Tuning a nanobody against a helix-turn-helix regulator

The target is a helix-turn-helix XRE transcriptional regulator from Caudoviricetes.

Target sequence: MRYESNGLNVRVRRMMQATGITQMDLAERAGMTQGGIGHIVTGRTKMVGAEVIFKLADALECDAKWLATGEE

Starting nanobody, numbered sequentially along the chain: QVQLQESGGGLVQAGGSLRLSCAASGSTDSISITGWYRQAPGKEREFVAAITWRGTINYADSVKGRFTISRDNAKNTVYLQMNSLKPEDTAVYYCAVHLDRRPIDMYWGQGTQVTVSS

Here is the predicted structure of the unmutated complex.
């Protein structure tokens, strides 16, 4: 399977798989609605502001720059 | 760069307990997530539990309330305490680590057999 080189949704899903965090857990930890997380995970929301990036990165315990851009 | 050794598997009667250990060596300072996974014969490997570098813990629904993951940083070892074991818990149990807060690189142990008899 090819790795996609884009997309906040792909990196969020990879962190959820690695940590075992569910969409419901992520919503709660990030202070967001389950619907908002669902839109991110499915790719309906392709880009978000910096505040949302930092909330997600903190909840997923990952590097925020990598989460936002895919770059180290 | 990181080597993992699982131990503590074995044969146990249903309702019994086992404690698995995952000892890490090498470049252990970069470990961001340690997870336990299991694979029964003829089935896909499935997530069991994980602990992050901040100490956040998550479990698969099938093991919640029965299994406990914990970490001893001084020994670079992560444990899986498995209580109230059922025959369906029978599998090879693997530990795995992710490095550098990015799930790009993943290192696996060789696995330890857990067999639960009815």
């Amino acid at each position: 399977m090819r790795y996609e080189s884009n997309g906040l949704n792909v990196r969020v899903r990879r962190m959820m798989q690695a940590t075992g965090i569910t969409q419901m857990d992520l919503a709660e930890r990030a202070g967001m609605t389950q619907g908002g997380i669902g839109h991110i995970v499915t790719g309906r929301t392709k880009m978000v502001g910096a505040e949302v990036i930092f909330k997600l990165a903190d909840a997923l315990e990952c590097d925020a720059k990598w989460l936002a851009t895919g770059e180290e | 760069q990181v080597q993992l050794q699982e131990s503590g598997g074995g044969l146990v009667q249903a309702g019994g307990s086992l404690r698995l250990s995952c000892a890490a060596s090498g470049s252990t300072d970069s470990i961001s997530i340690t997870g336990w996974y299991r694979q029964a014969p003829g089935k896909e490997r499935e997530f069991v539990a994980a602990i992050t570098w901040r100490g956040t813990i998550n479990y698969a629904d099938s093991v919640k309330g029965r299994f406990t993951i914990s970490r001893d940083n001084a020994k670079n070892t992560v444990y899986l305490q498995m209580n109230s074991l059922k025959p369906e818990d029978t599998a090879v149990y693997y530990c795995a680590v992710h490095l550098d807060r990015r799930p790009i690189d993943m290192y696996w142990g060789q696995g330890t057999q857990v067999t639960v008899s009815s």

All structures and binding outcomes here are computer predictions, not measurements.

Q: Thr52 in the binder's CDR2 hydrogen-bonds to the target's Glu61. What does T52M do?

A: It is predicted to strengthen binding, and the result becomes the template for further swaps. Methionine gives up the hydrogen bond but lies against the target's Thr19, Ile21, Leu60 and Glu61. Its long, flexible side chain probably reaches a greasy patch that threonine cannot.

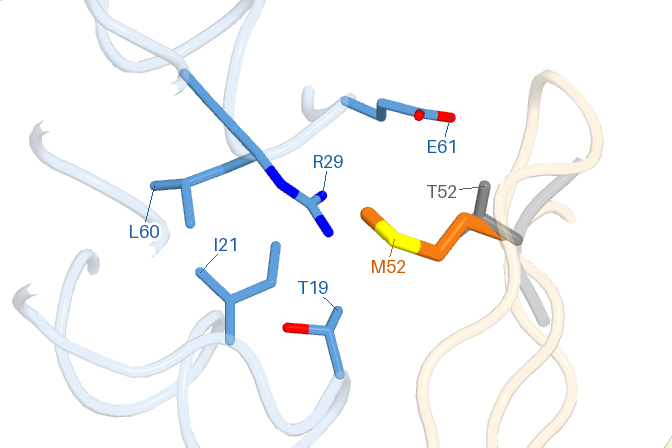
T52M near target Thr19, Ile21, Leu60 and Glu61, with the old side chain gray, the new one orange and target residues blue. These views use one predicted model apiece and draw its polar contacts as dashes; the description keeps to bonds found in a majority of the models.

Q: In CDR3, the binder's Ile104 rests on the target's Trp66. How does I104M fare?

A: Predicted binding is about the same, so the template stands. Methionine only grazes the target's Arg14, Trp66 and Glu72, suggesting that its extra reach finds nothing to fill.

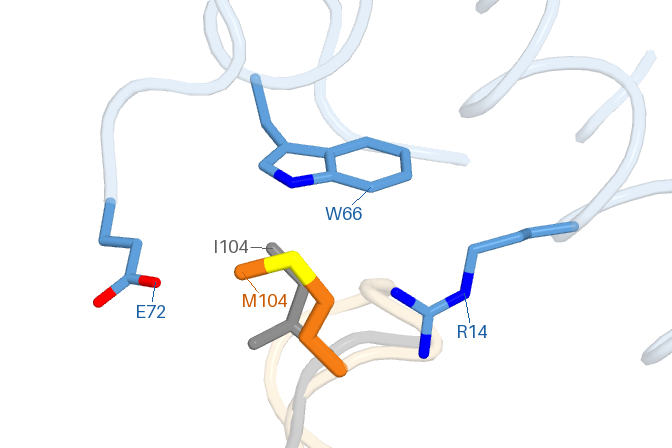
I104M beside target Arg14, Trp66 and Glu72.

Q: Next door, the binder's Pro103 sits against the target's Arg14, Met15 and Trp66. What happens with P103G?

A: This swap is predicted to strengthen binding and joins the template. Glycine hardly meets the target, but the binder's Ile33 regains contacts with target Ala18 and Thr19 that it lost with T52M. Removing the ring may let the loop and its neighbors settle more comfortably.

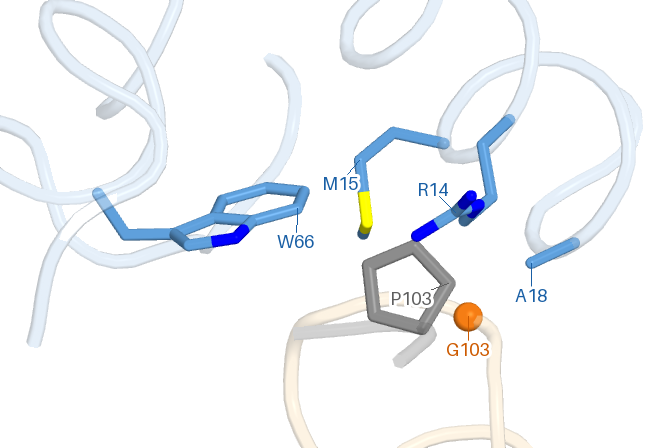
P103G with target Arg14, Met15, Ala18 and Trp66.

Q: The binder's Gly103 now just brushes the target's Arg14, Met15 and Ala18. What about G103H?

A: Histidine is predicted to weaken binding, so glycine stays. The new ring only skims target Glu72, while binder Ile33 loses target Ala18 and Thr19, and binder Met52 loses target Leu60. Bulk here seems to shift the nanobody's seating.

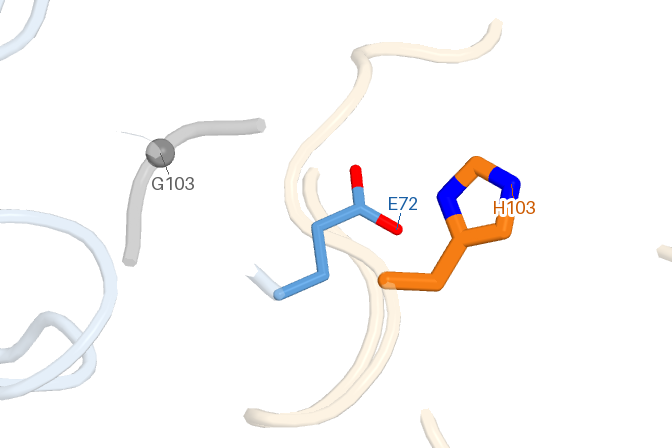
G103H near target Glu72, with the old binder overlaid on the new pose.

Q: In this template, the binder's Ile104 leans on the target's Arg14. What comes of I104T?

A: The swap is predicted to strengthen binding and is carried forward. Threonine leans on the same arginine, so the contacts don't explain the gain. A small polar residue may simply suit this charged neighborhood.

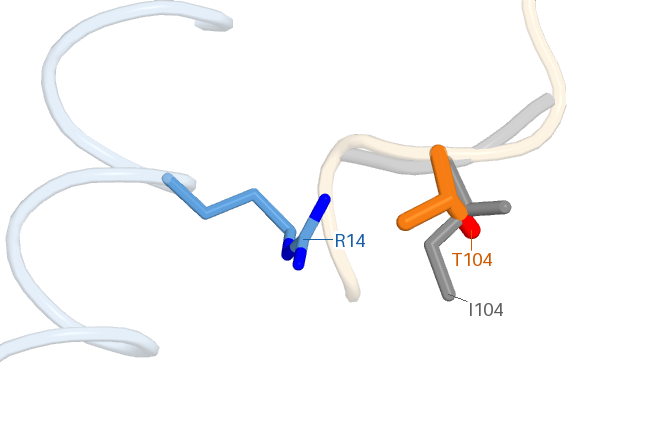
I104T next to target Arg14.

Q: Arg101 in the binder's CDR3 hydrogen-bonds to the backbone of the target's Glu61. What does R101M change?

A: It is predicted to weaken binding and is dropped. Methionine touches the target's Cys62 and makes no hydrogen bond. A sizeable nonpolar group may be a poor match for this acidic loop.

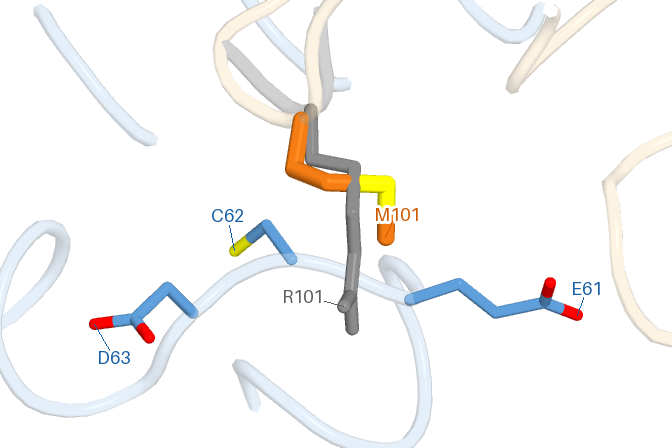
R101M alongside target Glu61, Cys62 and Asp63.

Q: In CDR1, the binder's Ile33 contacts the target's Ala18 and Thr19. Does I33L make a difference?

A: Leucine is predicted to strengthen binding and enters the template. It covers the same two residues, while the binder's framework residues Tyr37 and Phe47 both reach target Ala18, Tyr37 with a hydrogen bond to its backbone. Moving the side chain's branch point may improve the fit around this helix end, although binder Asn58 loses its hydrogen bond to target Arg29.

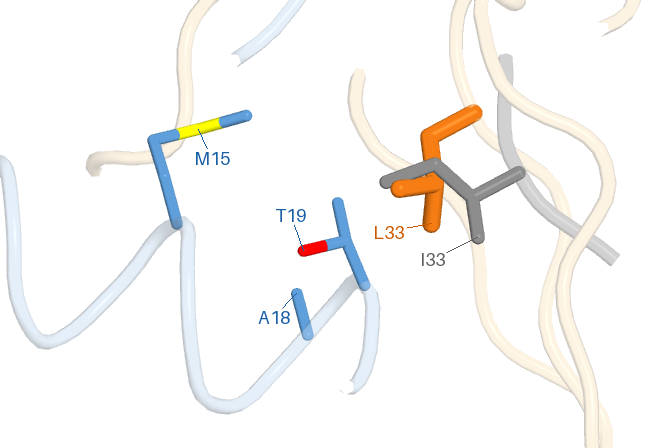
I33L with target Met15, Ala18 and Thr19.

Q: With the binder's Leu33 covering the target's Ala18 and Thr19, what is the effect of L33R?

A: Arginine is predicted to weaken binding sharply, so leucine remains. It leaves both partners to touch target Met15 and hydrogen-bond to the backbone of target Glu61. Binder Met52 also loses target Ile21 and Leu60. A long, charged side chain apparently disrupts the nonpolar center of the interface.

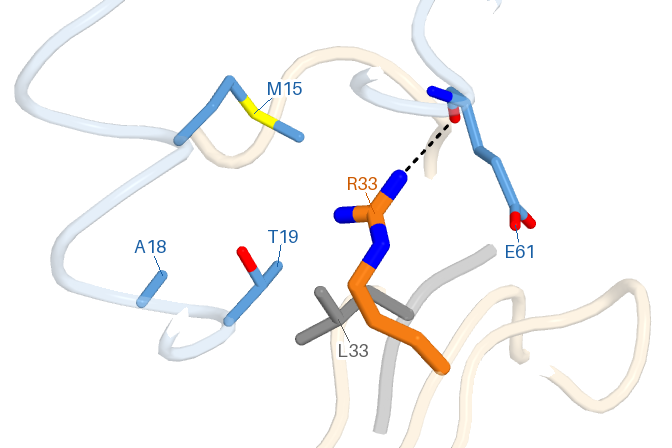
L33R among target Met15, Ala18, Thr19 and Glu61.

Q: Arg54 in the binder's CDR2 forms a salt bridge with the target's Asp58 and hydrogen-bonds to its backbone. It also rests on target Glu61, bonding to it through its own main chain. How does R54K compare?

A: Binding is predicted to hold steady, and the template is unchanged. Lysine keeps everything except the hydrogen bond to the Asp58 backbone, which therefore looks dispensable.

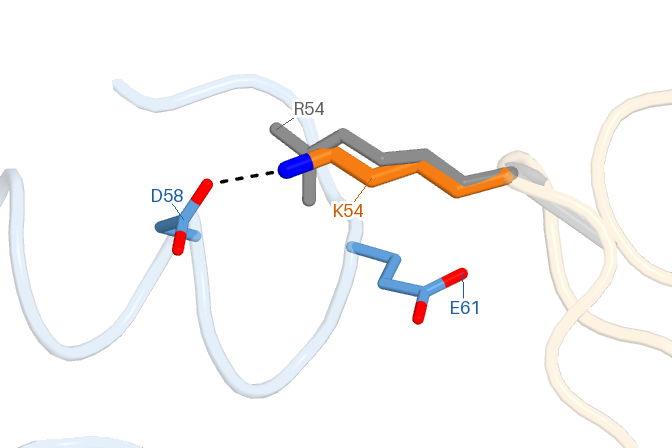
R54K facing target Asp58 and Glu61.

Q: In CDR3, the binder's Arg102 makes a salt bridge with the target's Asp63 and lies along its Trp66 and Glu72. What follows from R102Y?

A: Little changes in predicted binding, so arginine stays. Tyrosine loses the salt bridge but touches all three residues. Its broad ring may make up in surface coverage for the missing charge.

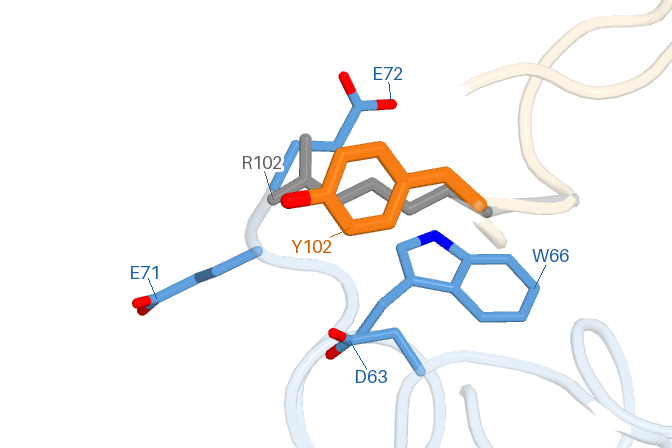
R102Y with target Asp63, Trp66, Glu71 and Glu72.

Q: The binder's Arg101 now lies against the target's Cys62 and Asp63, with a backbone-to-backbone hydrogen bond to the latter. What does R101G do?

A: The predicted effect is negligible, and the swap is not kept. Glycine preserves the backbone bond, and binder Trp53 picks up target Glu61 and Cys62. The arginine side chain thus seems optional, so methionine's earlier setback may reflect what it added more than what it removed.

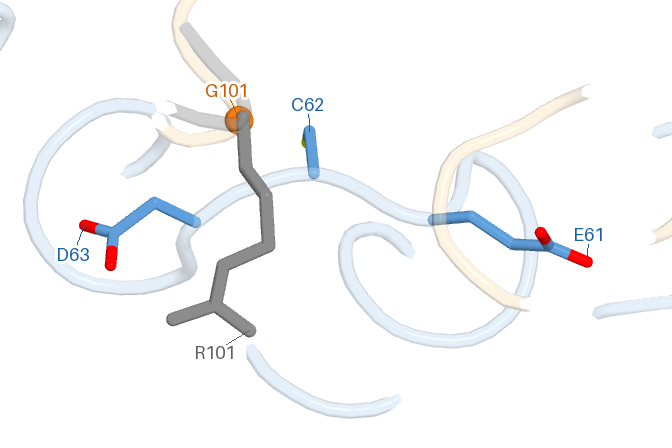
R101G beside target Glu61, Cys62 and Asp63.

Q: Starting again from the binder's Arg101, on the target's Cys62 and Asp63, where does R101W lead?

A: Tryptophan is predicted to weaken binding greatly and is set aside. It makes only glancing contact with target Glu61, Cys62 and Asp63, and the backbone bond disappears. The binder's CDR2 also loses hydrogen bonds to target Asp58 and Glu61. The large ring probably keeps the two backbones apart.

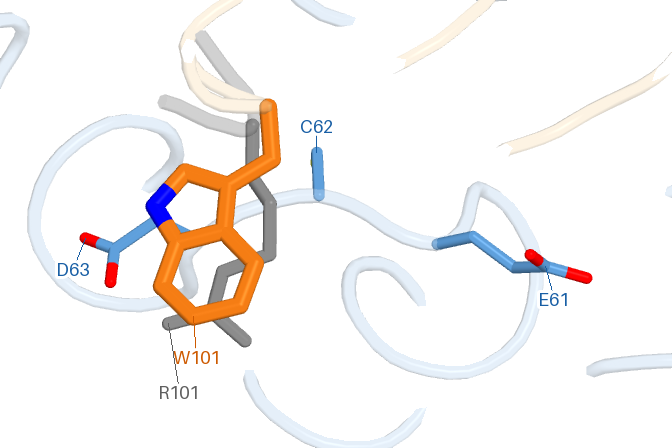
R101W beside target Glu61, Cys62 and Asp63.

Q: The binder's Gly103 lightly touches the target's Arg14, Met15 and Trp66. How does G103L turn out?

A: It is predicted to weaken binding by a wide margin, and glycine stays. Leucine presses on all three plus target Ala18, and its backbone hydrogen-bonds to Arg14. But binder Thr104 loses the hydrogen bonds it makes in this template to target Arg14 and Trp66, gaining one to Glu72, and binder His98 loses target Met15. Filling this space seems to displace the neighbors.

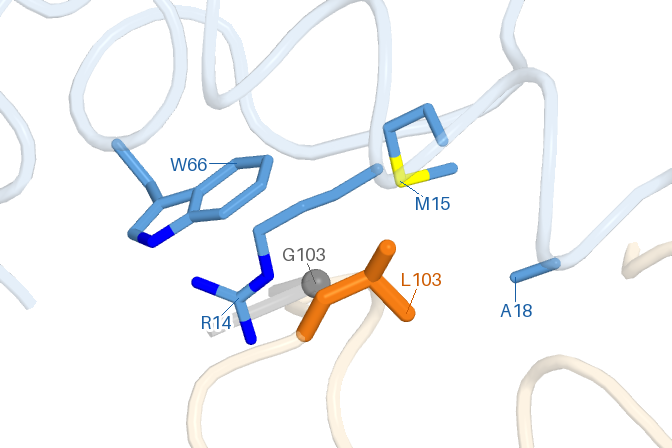
G103L with target Arg14, Met15, Ala18 and Trp66.

Q: The binder's Arg102 still pairs with the target's Asp63 and contacts its Trp66 and Glu72. What happens with R102E?

A: The charge reversal is predicted to weaken binding severely and is discarded. Glutamate retains only a faint contact with target Glu72, and binder Asp100 ends up near the like-charged target Asp63. Since neutral tyrosine is tolerated, repulsion from this acidic surface and lost coverage are the likely causes.

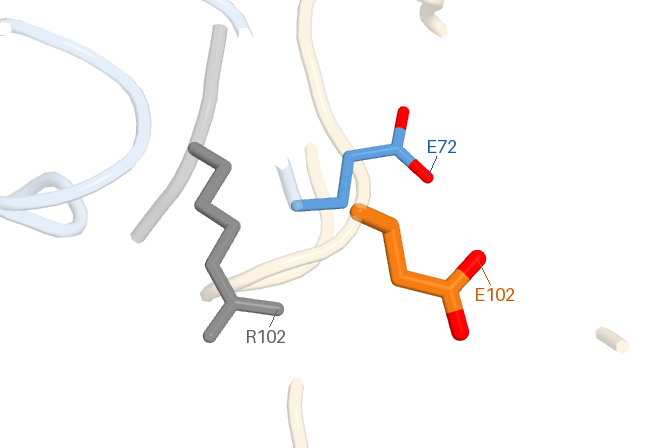
R102E near target Glu72, with the old binder overlaid on the new pose.

Q: Back in CDR2, the binder's Arg54 engages the target's Asp58 and Glu61. What about R54H?

A: Predicted binding stays roughly level, so the template keeps arginine. Histidine lets go of Asp58 but retains both the contact and the main-chain bond with Glu61, which binder Trp53 now touches too. Even the salt bridge appears to be optional.

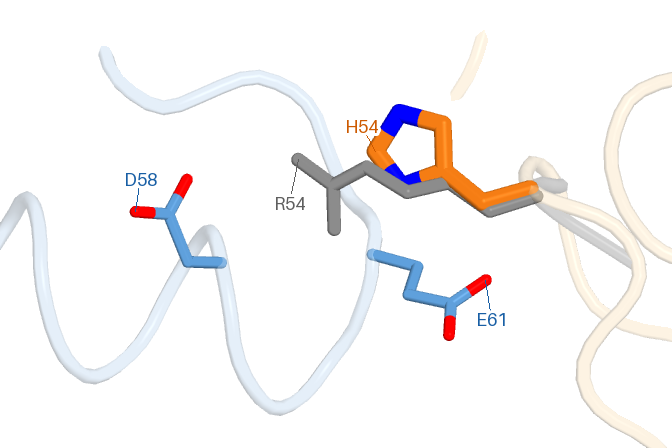
R54H facing target Asp58 and Glu61.

Q: The binder's Met52 nestles against the target's Thr19, Ile21, Leu60 and Glu61. What does M52F bring?

A: Phenylalanine is predicted to weaken binding and is not adopted. It keeps Thr19 and Glu61 but misses Ile21 and Leu60. Binder Trp53 and Arg54 lose their main-chain bonds to Glu61, though Arg54 gains a salt bridge to it. The rigid ring probably cannot follow methionine's path.

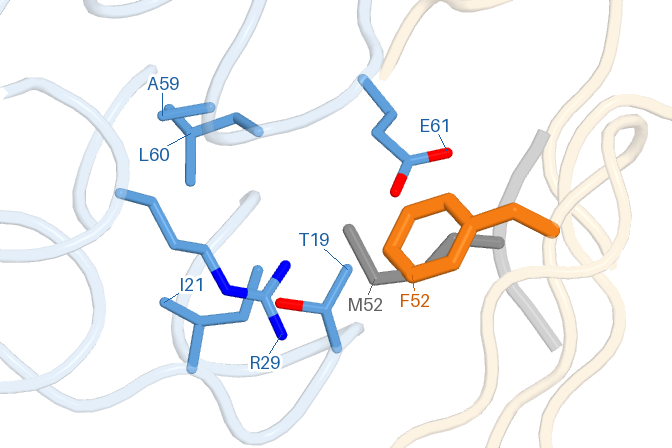
M52F with target Thr19, Ile21, Leu60 and Glu61.

Q: The binder's Leu33 sits on the target's Ala18 and Thr19. How does L33W fare?

A: This swap is predicted to weaken binding substantially, and leucine is retained. Tryptophan touches target Met15 and Thr19 but leaves Ala18, while binder Met52 loses target Leu60 and binder His98 loses target Met15. Together with the arginine result, this suggests a site with limited room.

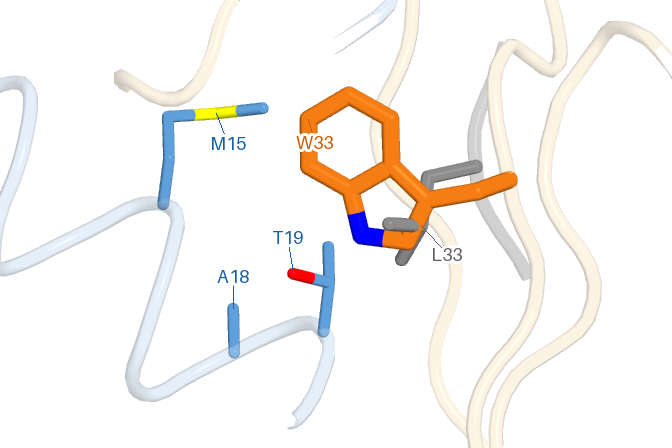
L33W among target Met15, Ala18 and Thr19.

The best design overall carries I33L, T52M, P103G and I104T. It is predicted to bind far more strongly than the starting nanobody, with a confidently modelled interface.

Final sequence: QVQLQESGGGLVQAGGSLRLSCAASGSTDSISLTGWYRQAPGKEREFVAAIMWRGTINYADSVKGRFTISRDNAKNTVYLQMNSLKPEDTAVYYCAVHLDRRGTDMYWGQGTQVTVSS

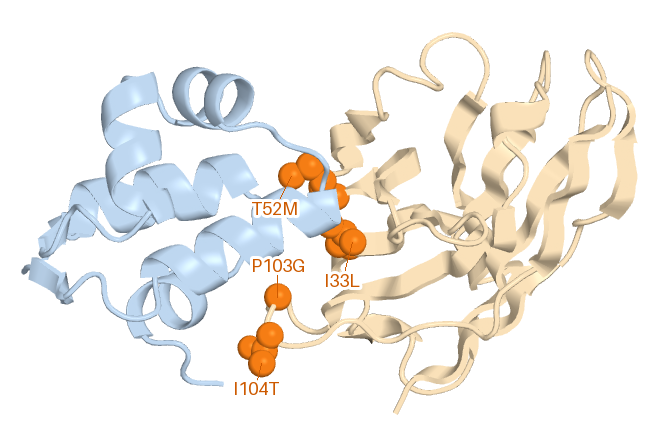
The final complex, with the target pale blue, the binder pale orange and the changed side chains as orange spheres.

So what does this target want? The predictions favor a snug, mostly nonpolar fit around its Ala18 and Thr19. The binder supplies this with leucine at 33, supported by Tyr37 and Phe47, and with a flexible methionine at 52 that reaches target Ile21 and Leu60. In CDR3, they favor glycine at 103 and a small polar threonine at 104, facing target Arg14 and Trp66.

Along the target's acidic stretch from Asp58 to Asp63, main-chain hydrogen bonds from binder positions 53, 54 and 101 appear to matter more than any single salt bridge. Position 54 accepts arginine, lysine or histidine, 101 accepts arginine or glycine, and 102 accepts arginine or tyrosine. The predictions argue against arginine or tryptophan at 33, phenylalanine at 52, large nonpolar groups at 101, negative charge at 102 and bulk at 103.